The target is a Roadblock/LAMTOR2 domain-containing protein from the Terrabacteria group, possibly a single domain of it.

Target sequence: MALRTLLQELILDDARAAAVGGMDGTLVEAVVKEGGVDLGRMAADLATLMKLGAFCARKLDGGDLDAVSVTMDRLALLVMALTPEHFVAVVLRAGGNVARARLAIKKRRSELVEQLT

Starting design, an antibody Fv whose heavy and light chains are each numbered sequentially from their first residue: VH: EVQLQESGPSLVKPSQTLSLTCSVTGDSVSSKYWSWIRKFPGNKLEYMGYIYYTGYTSYHPSLKSRISITRDTSKNQYYLQLNSVTTEDTATYYCASSYLDVWGAGTTVTVSS VL: DIVLTQSPATLSVTPGDSVSLSCRASQSILFDLHWYQQKSHESPRLLIKYIDLLQSGIPSRFSGSGSGTDFTLSINSVETEDFGMYFCQQNFNGRVTFGGGTKLEIK

Structures and outcomes alike are computed, each effect coming from a comparison of predicted interfaces, and nothing here has been measured.

## Variant 1: heavy p.Tyr56Thr

Honestly, the heavy p.Tyr56Thr mutant looks like a step backward in the predictions, and the starting design remains the current lead. Residue 56 lies in CDR-H2, the second variable loop of the heavy chain. The mutation replaces a large aromatic side chain with a small polar one. Neither the starting design nor the variant has a placement on the target that the model trusts, so there are no reliable contacts to compare, and the reason for the decline stays open.

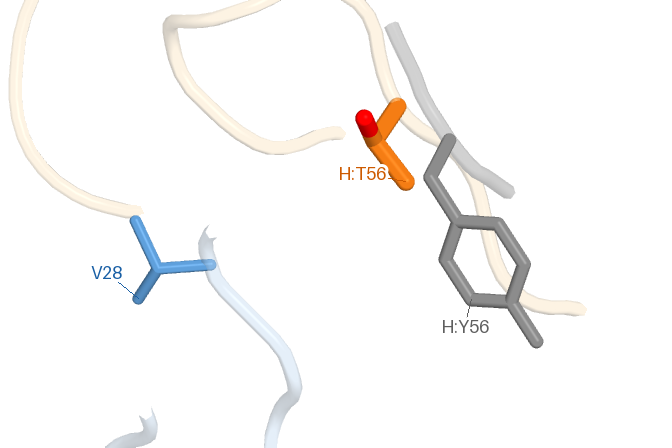
Close-up of heavy p.Tyr56Thr, with the old binder laid onto the new pose and the target's Val28 drawn; the old side chain is gray, the new one orange and the target's residues blue. Throughout, dashed lines are the polar contacts of just the one model drawn; the discussion ignores those that don't recur across predictions.

## Variant 2: light p.Arg95Lys

Carrying light p.Arg95Lys, the binder is probably a stronger one than the starting design, by prediction, and the mutation is carried forward. Residue 95 sits in CDR-L3. With arginine there, the binder had no reliable placement; with lysine, the side chain rests against Glu85, in a loop of the target. A positive side chain suits a negative partner, but arginine is positive too, so charge alone cannot explain the gain. The contacts leave lysine's advantage over arginine unexplained.

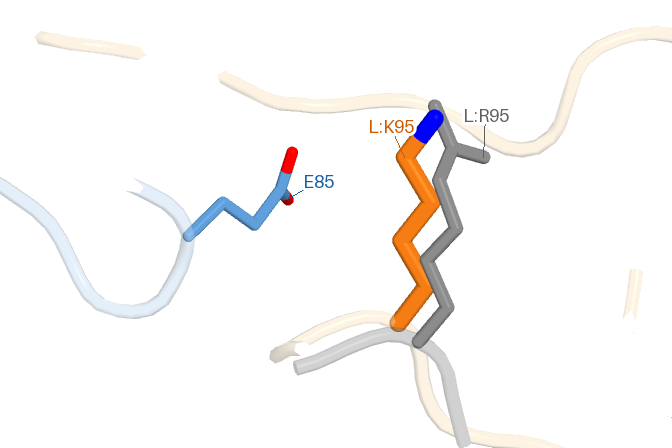
Close-up of light p.Arg95Lys, with the target's Glu85 drawn.

## Variant 3: heavy p.Thr54Val + p.Tyr56Thr

Heavy p.Thr54Val + p.Tyr56Thr: a much worse binder, as modelled. The current lead is kept. Both residues are in CDR-H2. In the lead, Thr54 only grazes the target's Val113, while Tyr56 lies against Thr83, Val113, Leu116 and Thr117. The variant has no trustworthy placement, so none of these contacts can be counted on. Tyr56 has more contact to lose, and exchanging its broad ring for a small side chain may well matter. Still, the mutations were made together, and this comparison cannot divide the blame between them.

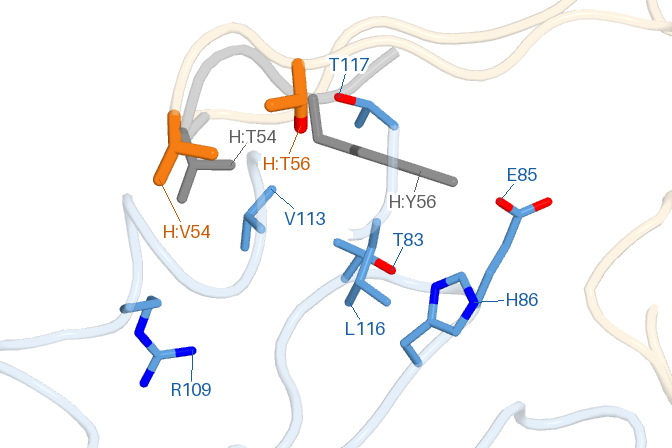
Close-up of heavy p.Tyr56Thr and p.Thr54Val, with the target's Thr83, Glu85, His86, Arg109, Val113, Leu116 and Thr117 drawn.

## Variant 4: light p.Phe92Tyr

Think of light p.Phe92Tyr as a neutral mutation for predicted binding; the current lead stays as it was. Residue 92 is in CDR-L3, where phenylalanine lies against Lys51, on a helix of the target. Tyrosine keeps that contact. It has the same ring with a hydroxyl added, so the likeness of the two side chains probably accounts for the result. Elsewhere, heavy Tyr99 gains a hydrogen bond to the target's Arg58, but this brings no predicted advantage overall.

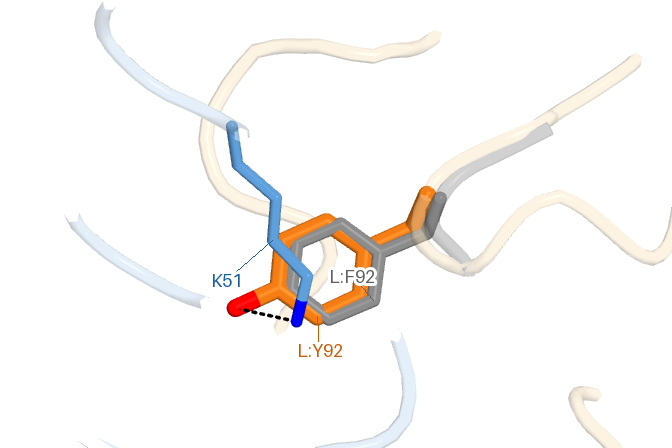
Close-up of light p.Phe92Tyr, with the target's Lys51 drawn.

## Variant 5: heavy p.Tyr33Arg + p.Tyr53Phe

Honestly, the heavy p.Tyr33Arg + p.Tyr53Phe mutant looks like an improvement, at least as computed, and both mutations join the current lead. Residue 33, in CDR-H1, touches the target's Pro84 both as tyrosine and as arginine. Residue 53, in CDR-H2, makes only a marginal contact with Arg109 before and after.

The other changes are mixed. Heavy Tyr56 now reaches His86 and light Asn93 hydrogen-bonds to Lys51, while heavy Tyr52 lets go of Leu82. The local contacts do not explain the gain, and because the mutations arrived together, neither can be credited alone.

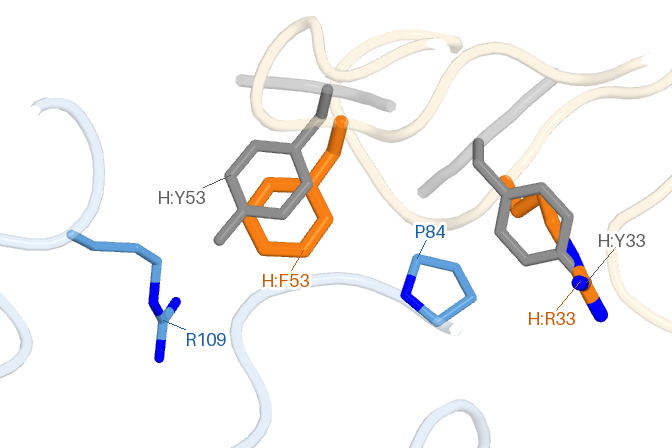
Close-up of heavy p.Tyr33Arg and p.Tyr53Phe, with the target's Pro84 and Arg109 drawn.

## Variant 6: light p.Phe31Ile

Carrying light p.Phe31Ile, the binder is probably a far weaker one than the current lead, according to the predictions, so the lead is unchanged. Phe31, in CDR-L1, lies against Leu52 and Phe55 on a helix of the target. This is a greasy patch, and isoleucine is greasy as well, yet the variant has no dependable placement. Hydrophobicity alone therefore seems insufficient here. A plausible inference is that the site needs the larger, aromatic surface of phenylalanine.

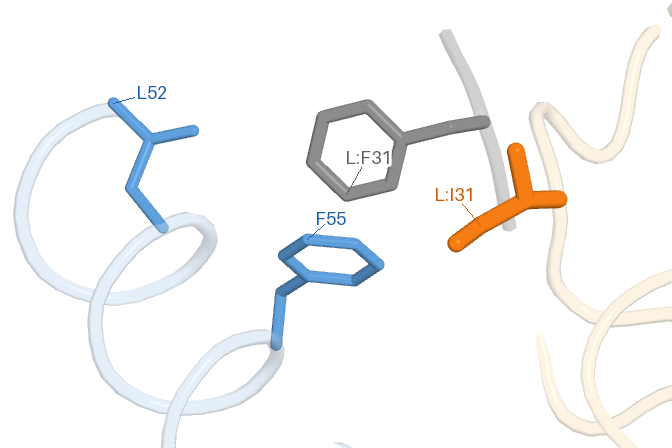
Close-up of light p.Phe31Ile, with the target's Leu52 and Phe55 drawn.

## Variant 7: heavy p.Tyr56Glu

Heavy p.Tyr56Glu: a much worse binder, by prediction. The current lead stands. Here position 56 changes alone within a lead that has a reliable placement. Tyr56 lies against the target's Thr83, His86, Val113 and Thr117, a surface that is partly nonpolar. Glutamate brings a negative charge and no ring, and the model no longer places the binder with confidence. Losing the aromatic surface is the likely problem, with the charge perhaps adding to it.

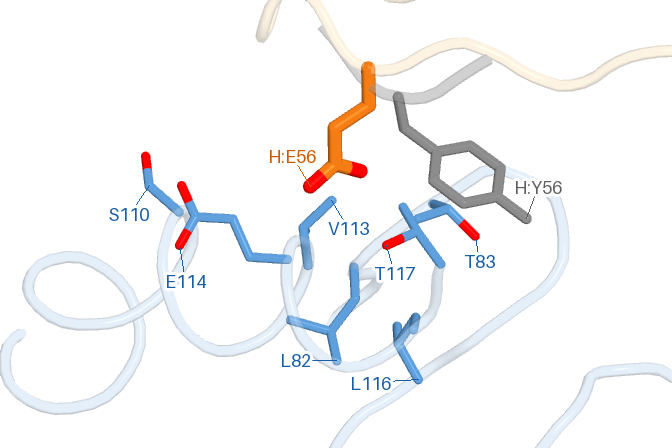
Close-up of heavy p.Tyr56Glu, with the variant laid onto the earlier design's pose and the target's Leu82, Thr83, Ser110, Val113, Glu114, Leu116 and Thr117 drawn.

## Variant 8: light p.Gly94Ala

Think of light p.Gly94Ala as a severe downgrade to predicted binding; it is not carried forward. Gly94 is in CDR-L3, next to the lysine introduced earlier, and makes only slight contact with the target's Pro84 and Glu85. Alanine adds a single methyl group, yet the confident placement disappears. Such light contacts do not explain so large a loss. One possibility is that the loop relies on the backbone freedom that glycine has and alanine lacks.

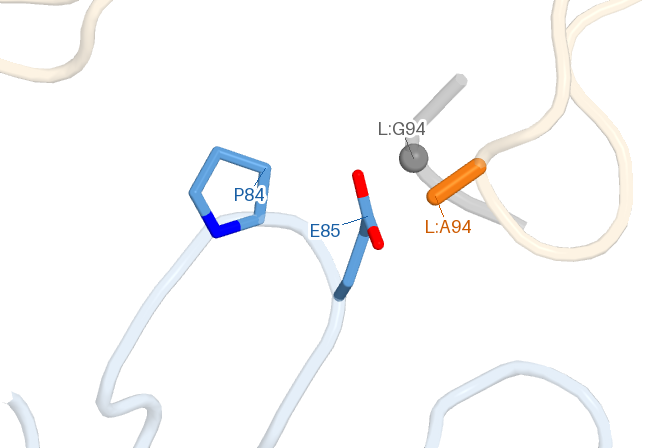
Close-up of light p.Gly94Ala, with the target's Pro84 and Glu85 drawn.

## Variant 9: light p.Lys95Asp

Honestly, the light p.Lys95Asp mutant looks like a long step backward in the model, and the current lead keeps its lysine. Lys95 both touches the target's Glu85 and forms a salt bridge with it. Aspartate reverses the charge, setting a negative side chain where the target is also negative, and no reliable placement remains. Loss of the salt bridge, with repulsion in its place, is the natural inference.

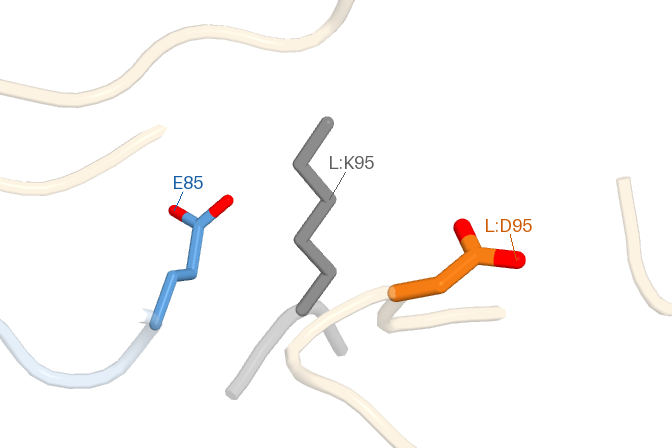
Close-up of light p.Lys95Asp, with the variant laid onto the earlier design's pose and the target's Glu85 drawn.

## Variant 10: heavy p.Ser98Ala

Carrying heavy p.Ser98Ala, the binder is probably no different from the current lead, by prediction, and the lead is left alone. Ser98 is in CDR-H3, where it makes only a glancing contact with Asp64, in a loop of the target. Alanine lacks the hydroxyl and has no lasting contact with the target. Since serine contributes so little in this lead, there is probably little to lose.

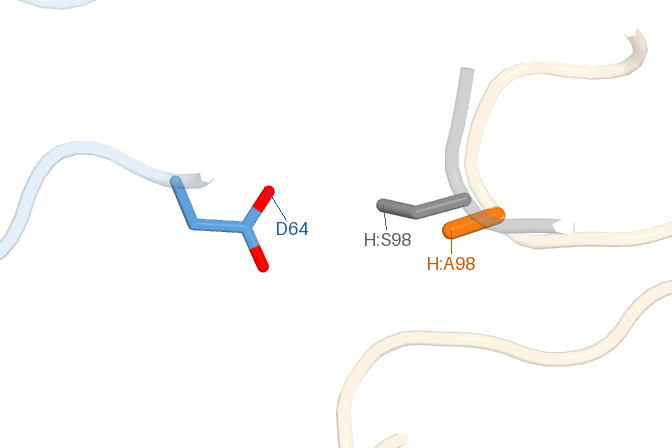
Close-up of heavy p.Ser98Ala, with the target's Asp64 drawn.

## Variant 11: heavy p.Tyr50Met

Heavy p.Tyr50Met: a much worse binder, as computed. The current lead is retained. Tyr50, in CDR-H2, combines two roles: it lies against the target's Pro84 and hydrogen-bonds to the neighboring Glu85. Methionine is sizeable and hydrophobic, but it has neither an aromatic ring nor a hydroxyl. The variant has no trusted placement, which suggests that bulk without those features is not enough.

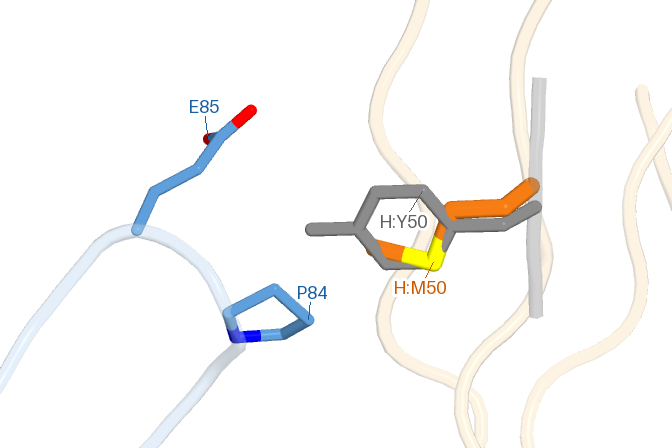
Close-up of heavy p.Tyr50Met, with the target's Pro84 and Glu85 drawn.

## Variant 12: heavy p.Tyr52Ile

Think of heavy p.Tyr52Ile as a major downgrade to predicted binding; the current lead does not change. Tyr52 shares CDR-H2 with Tyr50 and Tyr56, and it lies against the target's Thr83 and Pro84, where a strand meets a loop. Isoleucine is hydrophobic but smaller, with no ring, and the predicted placement is no longer reliable. The loss probably reflects the missing aromatic surface.

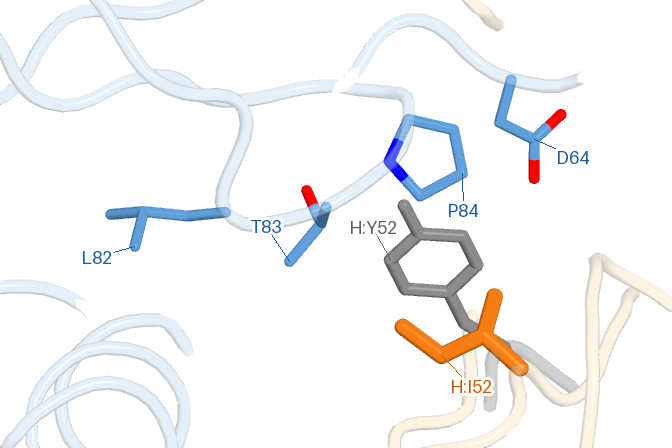
Close-up of heavy p.Tyr52Ile, with the variant laid onto the earlier design's pose and the target's Asp64, Leu82, Thr83 and Pro84 drawn.

## Variant 13: heavy p.Tyr50Val

Honestly, the heavy p.Tyr50Val mutant looks like a large step backward, as modelled, and tyrosine stays in the current lead. The position is the one tested with methionine, and the contacts at stake are the same: Pro84 and the hydrogen bond to Glu85. Valine is smaller than methionine and equally unable to replace the ring or the hydroxyl. Again no reliable placement survives. The two results together strengthen the inference that tyrosine's own chemistry matters here.

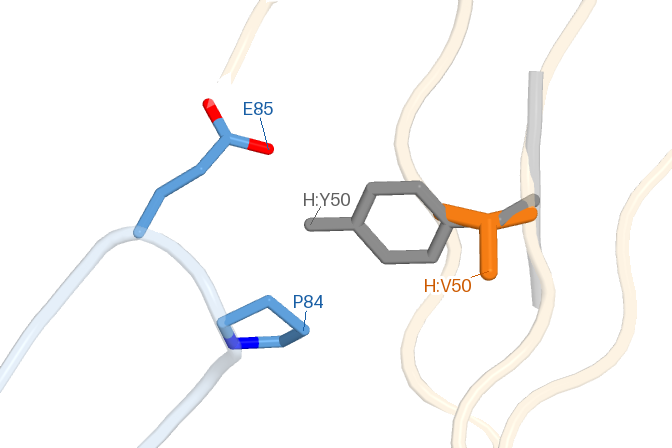
Close-up of heavy p.Tyr50Val, with the variant laid onto the earlier design's pose and the target's Pro84 and Glu85 drawn.

## Variant 14: light p.Phe92Ile

Carrying light p.Phe92Ile, the binder is probably stronger than the current lead, by prediction, and isoleucine is carried forward. Like phenylalanine, it lies against the target's Lys51. Elsewhere, heavy Tyr56 loses its contact with His86, so the list of contacts does not explain the gain. What the result does suggest is that an aromatic ring is dispensable at this position, where an aliphatic side chain can also sit along the hydrocarbon part of a lysine.

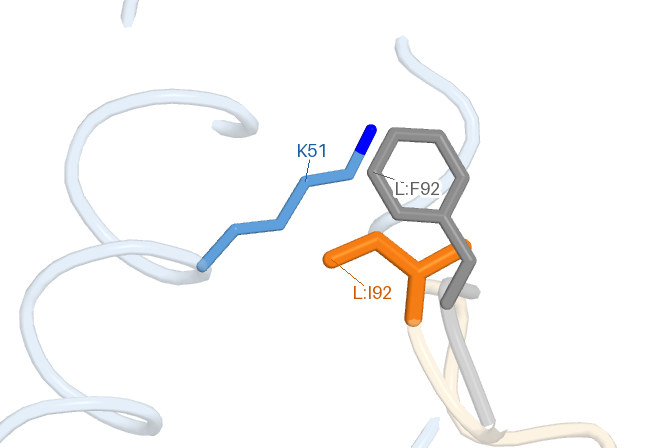
Close-up of light p.Phe92Ile, with the target's Lys51 drawn.

## Variant 15: light p.Asp52Thr

Light p.Asp52Thr: a better binder, according to the predictions. Threonine enters the current lead. Residue 52 is in CDR-L2, and neither aspartate nor threonine keeps a steady contact with the target. The mutation removes a negative charge, but nothing in the contacts shows why that should help. The one recorded change is distant: heavy Tyr56 regains His86. Any benefit is therefore likely to be indirect, and its cause is unclear.

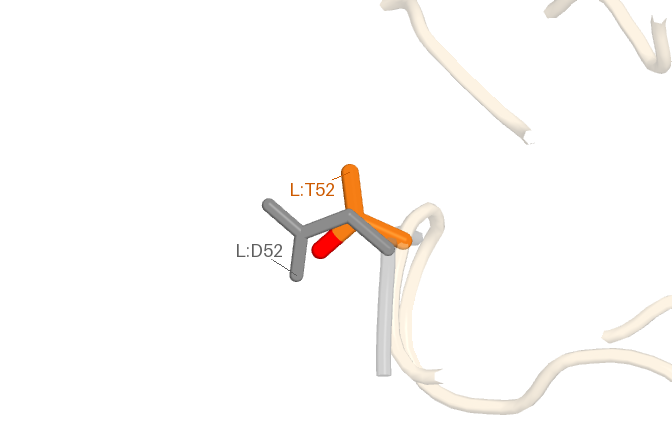
Close-up of light p.Asp52Thr, with no target residue close enough to be drawn.

## Variant 16: heavy p.Tyr56Leu

Think of heavy p.Tyr56Leu as a steep downgrade to predicted binding; the current lead keeps tyrosine. This time the binder still has a confident placement. Leucine touches the target's Thr83, Val113 and Thr117, but the contacts tyrosine made with His86 and Leu116 are gone.

Around Arg58 the variant actually gains: a hydrogen bond from the backbone of heavy Tyr99, a salt bridge with heavy Asp101 and a hydrogen bond from light His34. Heavy Tyr99 gives up its hydrogen bond to Asp64. The gains evidently do not compensate, and leucine's smaller, ringless side chain is the likely weakness.

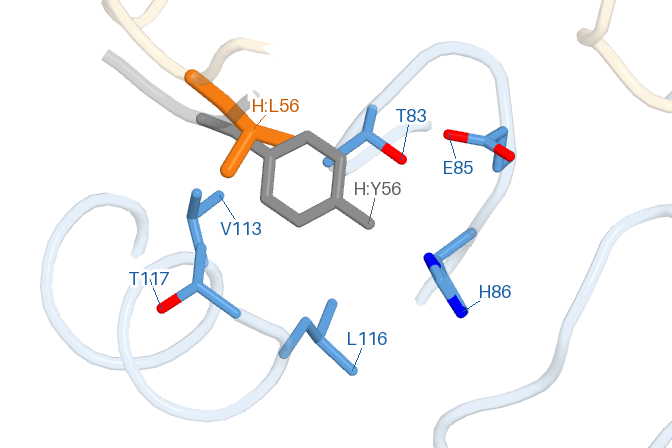
Close-up of heavy p.Tyr56Leu, with the target's Thr83, Glu85, His86, Val113, Leu116 and Thr117 drawn.

## Variant 17: light p.Tyr50Leu

Honestly, the light p.Tyr50Leu mutant looks like an improvement in the predictions, and leucine is carried forward. This is position 50 of the light chain, in CDR-L2, not its heavy-chain namesake. Tyrosine lies against the target's Phe55 and Arg58; leucine keeps both and adds Lys59. A flexible aliphatic side chain plausibly suits Phe55 and the hydrocarbon parts of its basic neighbors.

CDR-H3 also changes its bonding. Heavy Ser98 now hydrogen-bonds to Asp64, while Tyr99 exchanges its bond to Asp64 for one to the backbone of Gly63 and another from its own backbone to Arg58. Heavy Tyr56 loses His86 once more. How much each change matters cannot be separated.

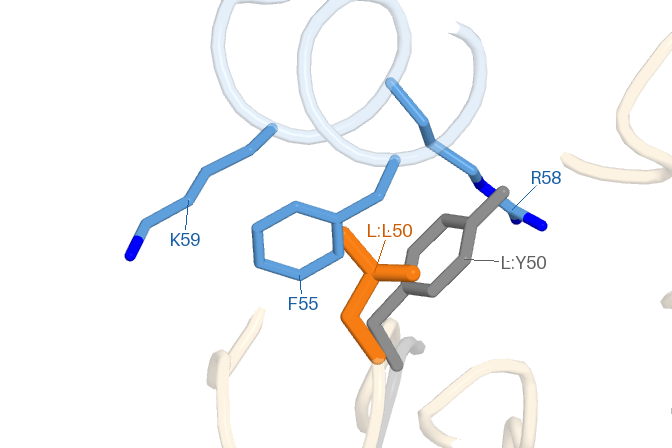
Close-up of light p.Tyr50Leu, with the target's Phe55, Arg58 and Lys59 drawn.

## Variant 18: light p.Gly94Gln

Carrying light p.Gly94Gln, the binder is probably weaker than the current lead, as computed, and glycine is kept. Glutamine reaches more of the target than glycine does, lying against Met23, Pro84 and Glu85, and heavy Arg33 gains a salt bridge with Asp64. In return, heavy Ser98 loses its hydrogen bond to Asp64 and light Leu30 loses Lys51. Added contact at one position evidently does not guarantee a better predicted interface. As with alanine, the loss of glycine's backbone freedom may contribute.

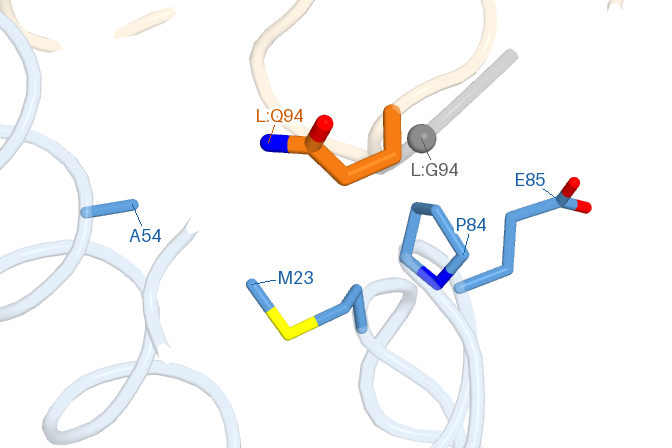
Close-up of light p.Gly94Gln, with the target's Met23, Ala54, Pro84 and Glu85 drawn.

## The best design

The overall best is the lead after light p.Tyr50Leu. It carries heavy p.Tyr33Arg + p.Tyr53Phe and light p.Tyr50Leu + p.Asp52Thr + p.Phe92Ile + p.Arg95Lys. It is predicted to bind far better than the starting design, and its modelled placement is confident.

Final sequence: VH: EVQLQESGPSLVKPSQTLSLTCSVTGDSVSSKRWSWIRKFPGNKLEYMGYIYFTGYTSYHPSLKSRISITRDTSKNQYYLQLNSVTTEDTATYYCASSYLDVWGAGTTVTVSS VL: DIVLTQSPATLSVTPGDSVSLSCRASQSILFDLHWYQQKSHESPRLLIKLITLLQSGIPSRFSGSGSGTDFTLSINSVETEDFGMYFCQQNINGKVTFGGGTKLEIK

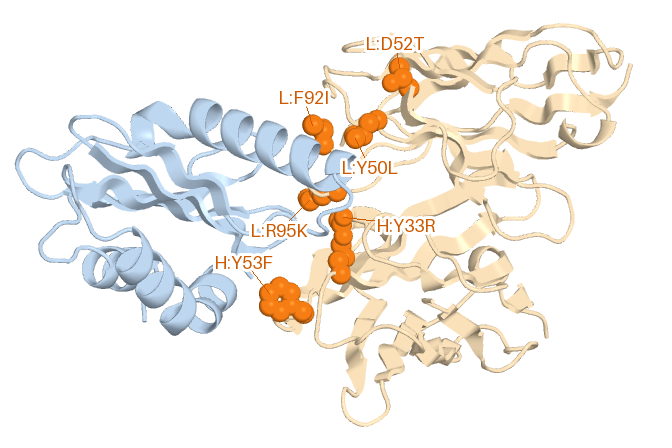
The whole final complex, with the target in pale blue, the binder in pale orange and the side chains that differ from the start shown as orange spheres.

## What this target wants from a binder

The predictions favor a row of tyrosines in CDR-H2. Heavy Tyr50 serves Pro84 and Glu85, Tyr52 serves Thr83 and Pro84, and Tyr56 covers Thr83, Val113, Leu116 and Thr117. Every replacement tried at these positions is predicted to be worse, including hydrophobic ones, so aliphatic side chains are best avoided there. At position 56 the small polar and negative replacements fare poorly too, though threonine was tried only in an untrusted pose or alongside another mutation.

On the light chain, the predictions favor phenylalanine at position 31 against Leu52 and Phe55, though only isoleucine was tried in its place. Position 95 wants a positive charge facing Glu85: lysine is preferred to arginine, for reasons the contacts do not reveal, and aspartate is to be avoided. Glycine is favored at position 94, where a small and a larger side chain both cost predicted affinity.

Aliphatic side chains do suit other parts of the light chain: isoleucine at 92 beside Lys51, and leucine at 50 across Phe55, Arg58 and Lys59. Threonine at 52 is also favored, although it makes no steady contact. Heavy Arg33 and Phe53 are supported only as a pair.

Several polar contacts complete the modelled interface. Light Lys49 forms a salt bridge with Asp61, light Asn93 hydrogen-bonds to Lys51, and heavy Ser58 hydrogen-bonds to Glu85. None of these was tested by mutation, so their importance is an inference. Heavy Ser98 was replaceable when its contact was slight, and has not been retested since it gained a hydrogen bond to Asp64.

The broader lesson is to match each side chain to its own patch: aromatic rings where the predictions depend on them, aliphatic groups where they are favored, and positive charge opposite Glu85.